# Fitting a minibinder to dTDP-4-dehydrorhamnose 3,5-epimerase

A protein surface made mostly of loops poses a mixed chemical problem. A binder must cover its nonpolar patches while compensating any polar groups it deprives of water. Here a 63-residue helical minibinder meets such a site on bacterial dTDP-4-dehydrorhamnose 3,5-epimerase.

Target sequence: MPLNITRHDLQGVLTVTPVRHADARGFFSETWNAAQFAAHGIRTDFVQDNQSLSRDAGVLRGLHYQAPPAAQAKLVRVLRGAVLDVVVDIRRGSPTFGQHVKVELSAANWAQIYVPEGFAHGLLSLEPDTEVLYKVSAHYAPAQDAGIAWDDPALGIDWGWPAERLILSEKDRHHPRLADITSPFVFDPEPVG

Starting binder: MPRYYLNLGFWRNQLKDDSLEELIRIARNMLEALRRSGRATPEEIEEVAAGFRELIAERAAEQ

Predicted starting complex, target first:
């Protein structure tokens, strides 16, 4: 079954929209198919699925990455509601280092974002009761779990939400700025795998 | 959007612990990507190349 692919200005970041086959009962959609995704350059072996519920709009989670040897690629989709998904290039030597893309993902638009290793990732719930499902290529590893500040002024991310109305965990309020870390990731010009 | 590839002091710090071999690979990959993408003018690409040549020479002298 064909996928609709949008390439972003950050090498390897893709928006992917599977087909929904609708009839009177509802719809069917292959939201992950390893052979189909591999045909479009996504050859990631996903090993863990995660799901979150954000009860309020304005919940911000990020900006997260997991360092080697437990680095993660991610495939993120929304089961209910909507998020603003933000991906920041943190690959040393990348021509787009420190740049970001923002993509709206929703149950309505059925879009997914593929995030390769070497990116910090965050999302902001745009509706109450937003549910996100995402696949990762490495298991959770708390010693490698890390982040950069969602409000780092050098990143210039406009979340479209007043900062005083955001809901974040304590951990996500206190990540370092990008300039204050040495990223563990190095840019690779190879095709998205 | 910051253009970190023009900030040679930033890259000197970010790459200070990489081996000479890895530093050469990173420089080659960045310059190739800049040339292909059209993100940088030929003058800017030469500025980046000159900065990496200096950093590579320094690293080679340390090893």
């Amino acid at each position: 079954m064909p996928l609709n692919i949008t390439r972003h200005d950050l090498q390897g970041v893709l928006t992917v929209t599977p087909v929904r086959h609708a009839d009177a009962r509802g719809f069917f959609s292959e939201t992950w198919n390893a052979a189909q995704f591999a045909a479009h350059g996504i050859r990631t072996d996903f090993v863990q699925d995660n799901q979150s519920l954000s009860r309020d709009a304005g919940v911000l989670r990020g900006l997260h990455y997991q360092a080697p040897p437990a680095a993660q690629a991610k495939l993120v989709r929304v089961l209910r509601g909507a998020v603003l998904d933000v991906v920041v290039d943190i690959r040393r030597g990348s021509p787009t280092f420190g740049q970001h893309v923002k993509v709206e993902l929703s149950a309505a638009n059925w879009a997914q974002i593929y995030v390769p290793e070497g990116f910090a990732h965050g999302l902001l719930s745009l509706e109450p009761d937003t549910e996100v499902l995402y696949k990762v290529s490495a298991h959770y590893a708390p010693a490698q779990d890390a982040g950069i500040a969602w409000d780092d002024p050098a990143l210039g991310i406009d979340w479209g939400w007043p900062a005083e109305r955001l809901i974040l965990s304590e951990k996500d309020r206190h990540h370092p700025r990008l300039a204050d870390i040495t990223s563990p990731f190095v840019f690779d010009p190879e095709p998205v795998g | 959007m910051p253009r970190y590839y023009l900030n040679l002091g930033f890259w000197r710090n970010q790459l200070k612990d990489d081996s000479l071999e890895e530093l050469i690979r990173i420089a080659r990959n960045m310059l190739e990507a800049l040339r292909r993408s059209g993100r940088a003018t030929p003058e800017e690409i030469e500025e980046v190349a000159a900065g990496f040549r200096e950093l590579i020479a320094e690293r080679a002298a340390e090893q």

Every structure and binding judgment here comes from computation, not experiment. Asp9 and all residues numbered above 63 belong to the target; all others named belong to the binder. Each variant is built on and compared with the best design so far, and its changes are dropped unless described as carried forward.

## Phe10Met, Asp18Pro and Glu22Arg

This variant has methionine in place of Phe10, proline in place of Asp18 and arginine in place of Glu22. The originals respectively pack against the target's Phe97, form a salt bridge with Arg92 and graze Val186. As modeled, the combination appears to impair binding severely. No reliable pose emerges, perhaps because an aromatic contact and a charge pair vanish together.

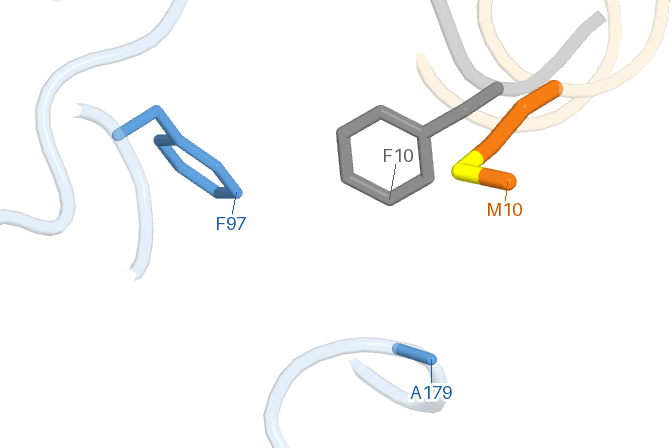
Methionine (orange) in place of Phe10 (gray) near target Phe97 and Ala179 (blue), overlaid on the earlier pose. Each close-up shows one of several predicted models, with close polar atoms joined by dashes; some don't hold up in repeat predictions, and the text doesn't count them.

## Trp11Gln, Leu15Glu and Met30Asn

Trp11 lies against Arg92, Gly93 and Phe97, Leu15 brushes Arg92, and Met30 covers Gly93. With glutamine, glutamate and asparagine in their respective places, the predicted verdict is a greatly impaired binder. It cannot be placed confidently, possibly because three nonpolar side chains turn polar at once.

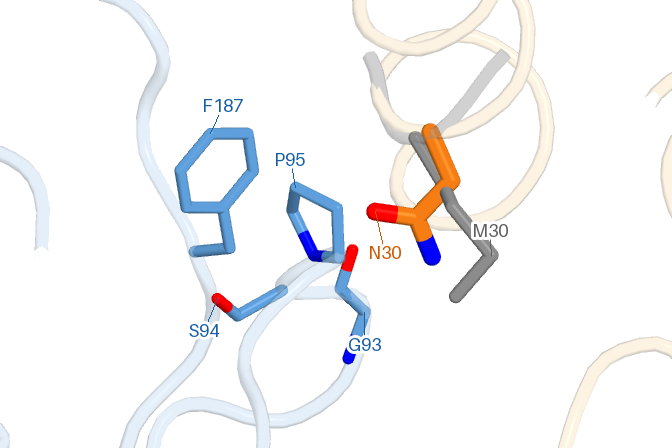
Asparagine in place of Met30 near target Gly93 and Pro95, overlaid on the earlier pose.

## Gln14Leu and Met30Gln

Gln14 hydrogen-bonds to Arg92 and the backbone of Ile181, while Met30 rests on Gly93. With leucine in place of Gln14 and glutamine in place of Met30, predicted affinity falls sharply. No convincing complex forms. Leucine's side chain cannot hydrogen-bond, but either change could be responsible.

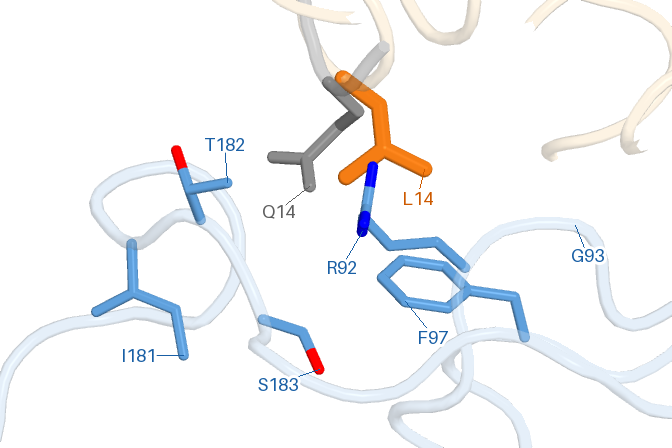
Leucine in place of Gln14 near target Arg92 and Ile181.

## Glu22Tyr

Tyrosine stands in place of Glu22, a second-helix residue that only skims Val186. In the model, this appears to impair binding. The ring packs against Val186 while Ile26 loses that contact, suggesting that it displaces a better-fitting neighbor.

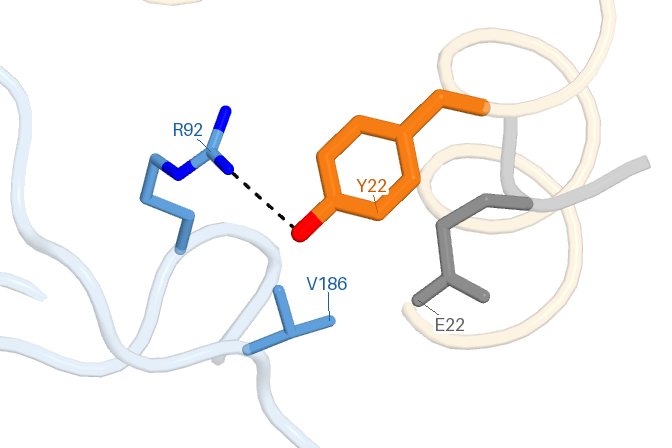
Tyrosine in place of Glu22 near target Arg92 and Val186.

## Trp11Met

In the first helix, methionine goes in place of Trp11, which touches Arg92, Gly93 and Phe97. The computed verdict is an improved binder, and the change carries forward.

Met11 keeps Gly93 and Phe97, Gln14 gains a hydrogen bond to the Ser183 backbone, and contacts near the binder's amino terminus rearrange. A slimmer, flexible, still nonpolar side chain may let the helix settle better against the loops.

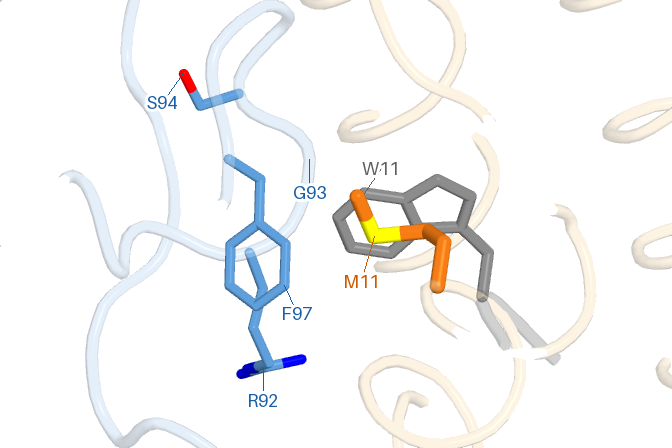
Methionine in place of Trp11 near target Gly93 and Phe97.

## Gln14His

Gln14 now hydrogen-bonds to the backbones of Leu178, Ile181 and Ser183. With histidine in its place, predicted affinity falls. His14 still contacts Arg92 and Phe97 but loses all three bonds. Polarity alone seems insufficient: the rigid ring probably cannot match the geometry of glutamine's amide.

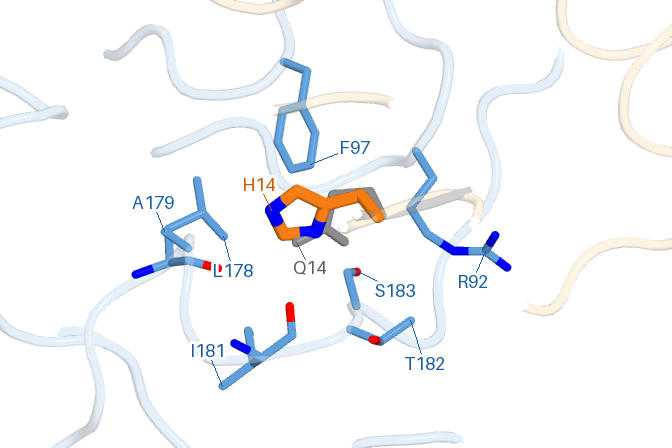
Histidine in place of Gln14 near target Leu178, Ile181 and Ser183.

## Ile26Val, Asn29Tyr and Arg39Ala

Ile26 touches Val186, Asn29 touches Pro189, and Arg39 pairs with the target's Asp9. Modeling valine, tyrosine and alanine in their respective places appears to weaken binding greatly. Without a dependable pose, the lost charge cannot be separated from the altered packing.

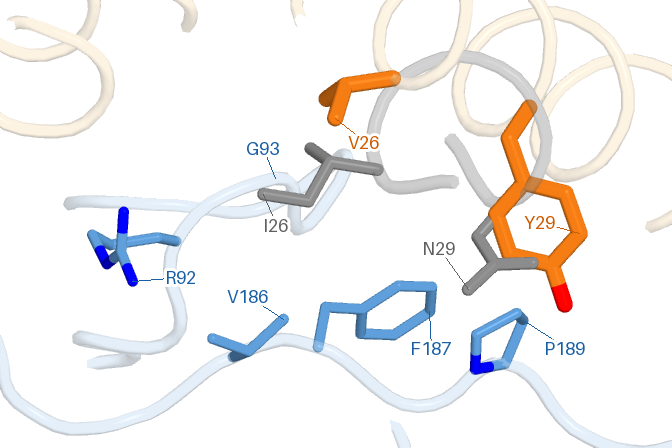
Valine in place of Ile26 and tyrosine in place of Asn29 near target Val186 and Pro189.

## Met30Gly and Leu34Met

Here glycine is in place of Met30, which spans Gly93, Ser94 and Pro95, and methionine in place of Leu34, which meets Pro95. The predicted verdict is a much poorer binder. Met34 retains Pro95, but Gly30 hardly reaches the target, and Met11 and Ala33 lose contacts. Glycine probably leaves a cavity and may loosen the helix.

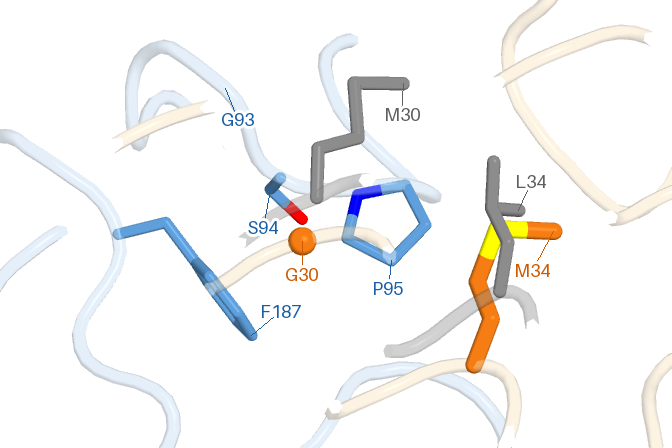
Glycine in place of Met30 and methionine in place of Leu34 near target Gly93 and Pro95.

## Leu15Tyr and Met30Val

Leu15 grazes Arg92, and Met30 lies along Gly93 to Pro95. With tyrosine and valine in their respective places, expected affinity drops steeply. No trustworthy pose results. Short, branched valine may suit this helix poorly, or tyrosine may crowd Arg92.

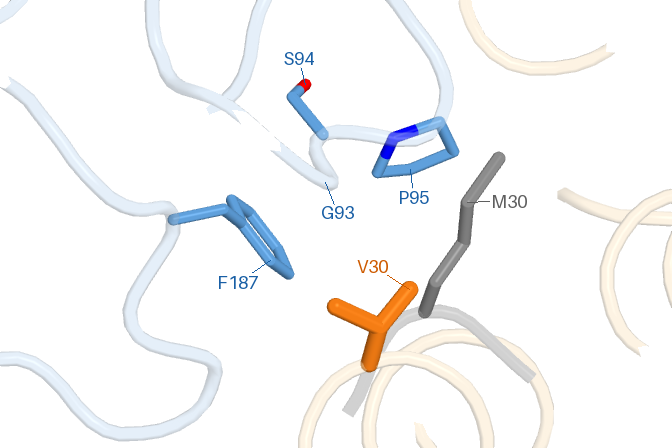
Valine in place of Met30 near target Gly93, Ser94 and Pro95.

## Arg12Leu, Arg25Phe and Ser37Met

This variant puts leucine in place of Arg12, phenylalanine in place of Arg25 and methionine in place of Ser37. None of the originals touches the target steadily. As modeled, the trio appears to enhance binding, and all three carry forward.

Met37 reaches Pro95, Tyr4 hydrogen-bonds to that proline's backbone, and Leu15 settles against Arg92. Covering the nonpolar proline ring plausibly helps, though Leu12 and Phe25, without steady contacts here, could contribute indirectly.

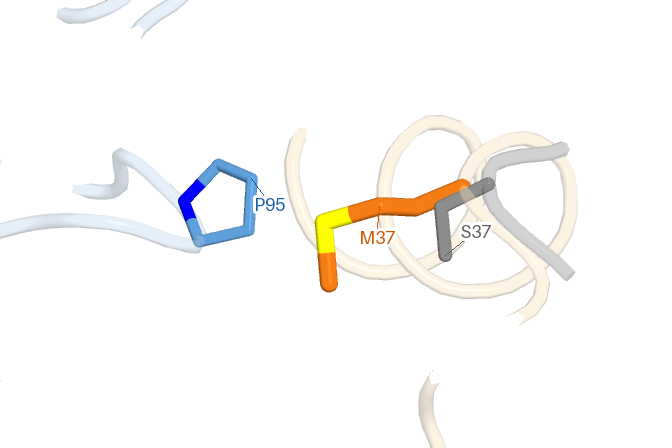
Methionine in place of Ser37 near target Pro95.

## Phe10Ile and Gln14Leu

Phe10 sits among Phe97, Ala154, Leu178 and Ala179, and Gln14 bonds to the target backbone. For isoleucine in place of Phe10 and leucine in place of Gln14, the computed verdict is a severely impaired binder. Ile10 gives up only Ala154, whereas Leu14 keeps only Phe97, making the missing hydrogen bonds the likelier cause.

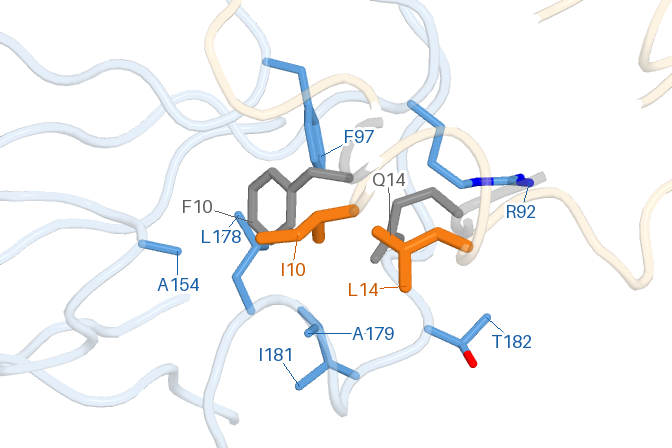
Isoleucine in place of Phe10 and leucine in place of Gln14 near target Phe97, Leu178 and Ile181.

## Asp18Phe

Asp18, in the loop between the first two helices, forms a salt bridge with Arg92. With phenylalanine in its place, predicted affinity falls. The ring meets Arg92 and Val186, and Asp17 takes over the bridge, but Gln14 loses its bond to Leu178. The substitute pairing may shift the binder unfavorably.

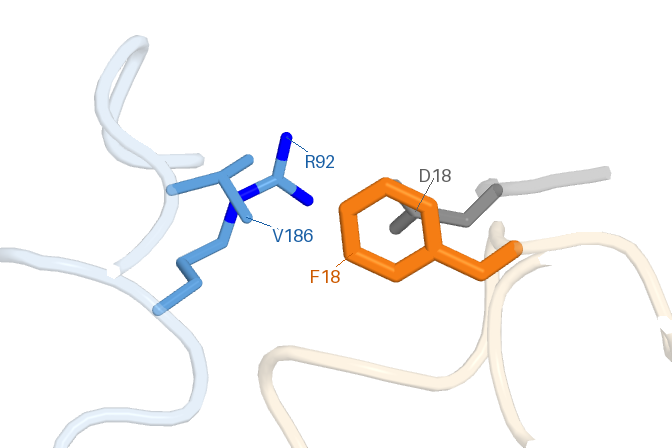
Phenylalanine in place of Asp18 near target Arg92 and Val186.

## Phe10Trp and Gln14Ala

Tryptophan goes in place of Phe10, on the patch around Phe97, and alanine in place of the backbone-binding Gln14. In the model, the pair appears to impair binding greatly. Trp10 adds Gly98 and Leu155, but Ala14 touches only Phe97. Extra packing apparently fails to make up for the lost hydrogen bonds.

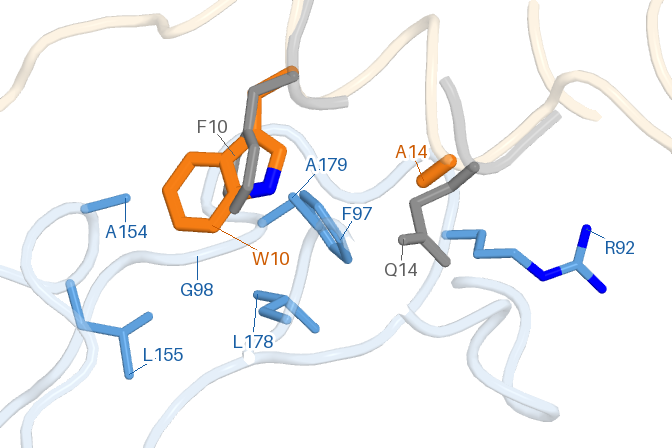
Tryptophan in place of Phe10 and alanine in place of Gln14 near target Phe97, Leu155 and Leu178.

## Tyr4Phe, Gln14Tyr and Arg39His

Tyr4 bonds to the Pro95 backbone, Gln14 to Leu178, Ile181 and Ser183, and Arg39 pairs with target Asp9. With phenylalanine, tyrosine and histidine in their respective places, the predicted verdict is a far weaker binder. Tyr14 preserves the bonds to Ile181 and Ser183, but those to Pro95 and Leu178 disappear, as does the Asp9 bridge. These losses probably outweigh new contacts along the second helix.

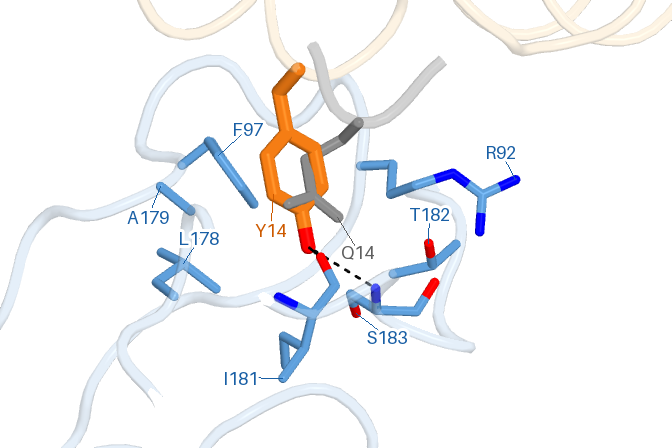
Tyrosine in place of Gln14 near target Leu178, Ile181 and Ser183.

## Tyr4Ala, Asn29Met and Met37Arg

Tyr4 and Met37 both lean on Pro95, and Asn29 on Pro189. With alanine in place of Tyr4, methionine in place of Asn29 and arginine in place of Met37, computed affinity plunges. The binder's placement becomes uncertain, possibly because Pro95 loses nonpolar cover.

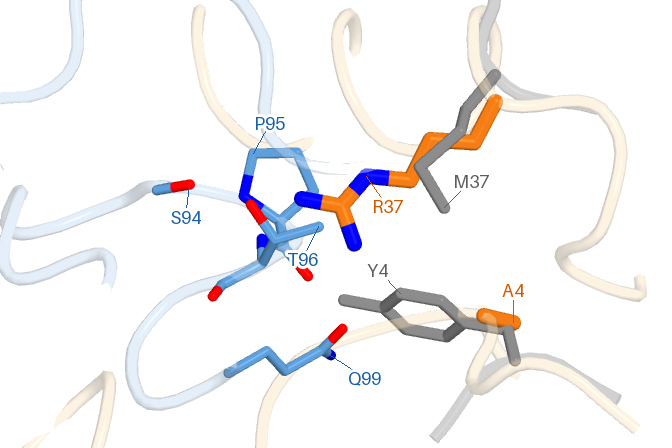
Alanine in place of Tyr4 and arginine in place of Met37 near target Pro95, overlaid on the earlier pose.

## Phe10Ile and Met30His

Isoleucine goes in place of Phe10, which contacts Phe97, Ala154, Leu178 and Ala179, and histidine in place of Met30, which rests on Gly93. The modeled pair appears to enhance binding, and both changes carry forward.

His30 packs against Gly93 and Pro95 and hydrogen-bonds to the Gly93 backbone. Ile10 releases Ala154, while Arg3 and Asn7 gain bonds to the backbones of Ala154 and Phe97, and Tyr4 and Tyr5 lose their hydrogen bonds. Histidine may suit this loop by combining bulk with a polar partner, although neither change is tested alone.

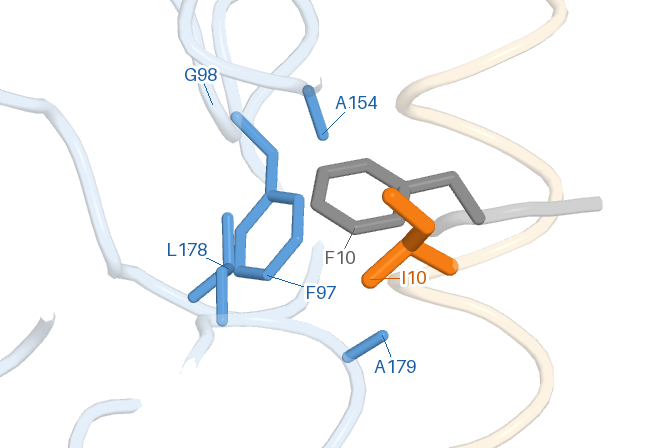
Isoleucine in place of Phe10 near target Phe97, Ala154 and Leu178.

## Tyr5Asn and Asp18Phe

Tyr5 has no stable target contact, while Asp18 pairs with Arg92. With asparagine and phenylalanine in their respective places, the computed verdict is a greatly impaired binder. Phe18 again meets Arg92 and Val186 as Asp17 takes the bridge, but Asn7 loses Phe97 and Met11 loses Arg92. The first helix may be less well seated.

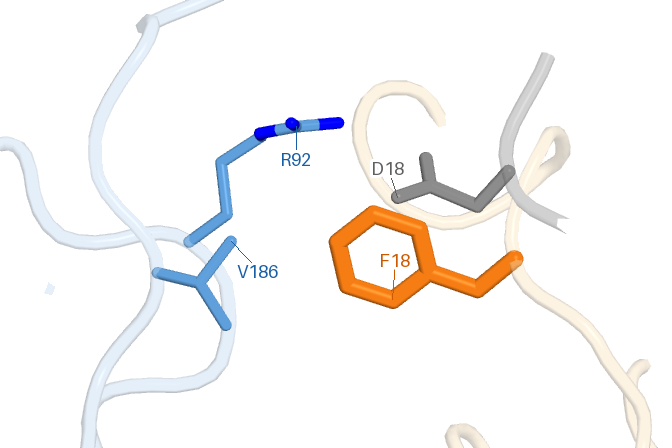
Phenylalanine in place of Asp18 beside target Arg92 and Val186.

## Tyr5Asn and Asn29Arg

Tyr5 lacks a steady partner, and Asn29 nestles against Phe187 and Pro189. With asparagine in place of Tyr5 and arginine in place of Asn29, predicted affinity falls sharply. No reliable complex emerges. Arginine may be too large here, but the change at position 5 could also matter.

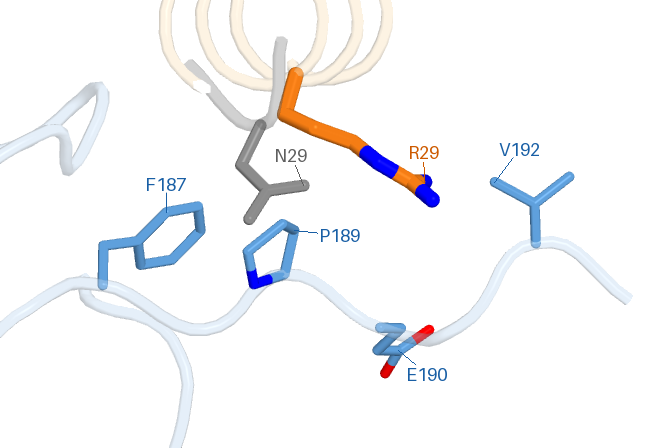
Arginine in place of Asn29 near target Phe187 and Pro189.

## The resulting design and what the target wants

The best design overall: MPRYYLNLGIMLNQLKDDSLEELIFIARNHLEALRRMGRATPEEIEEVAAGFRELIAERAAEQ

It carries Ile10, Met11, Leu12, Phe25, His30 and Met37. Its interface is modeled with confidence, and it is predicted to bind far better than the start.

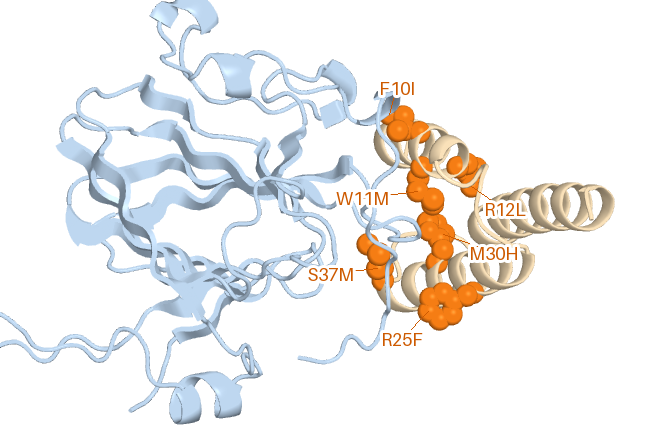
The final complex, with the target pale blue, the binder pale orange and the changed side chains as orange spheres.

The predictions favor a binder that hydrogen-bonds to the target's exposed backbone. Glutamine at position 14 is the clearest case, reaching Leu178, Ile181 and Ser183, with His30, Asn7 and Arg3 adding bonds elsewhere. Around these they favor moderately sized nonpolar side chains at positions 10 and 11 against Phe97, cover for Pro95 from Tyr4, Ala33, Leu34 and Met37, and Phe25 and Ile26 against Val186. Asp18 and Arg39 supply opposite charges for the target's Arg92 and Asp9.

Single changes argue against tryptophan at 11, histidine at 14, phenylalanine at 18 and tyrosine at 22. With less certainty, since the changes came in groups, the predictions also discourage other replacements for Gln14, larger residues at 29, small or amide side chains at 30, and removing the charge at 39.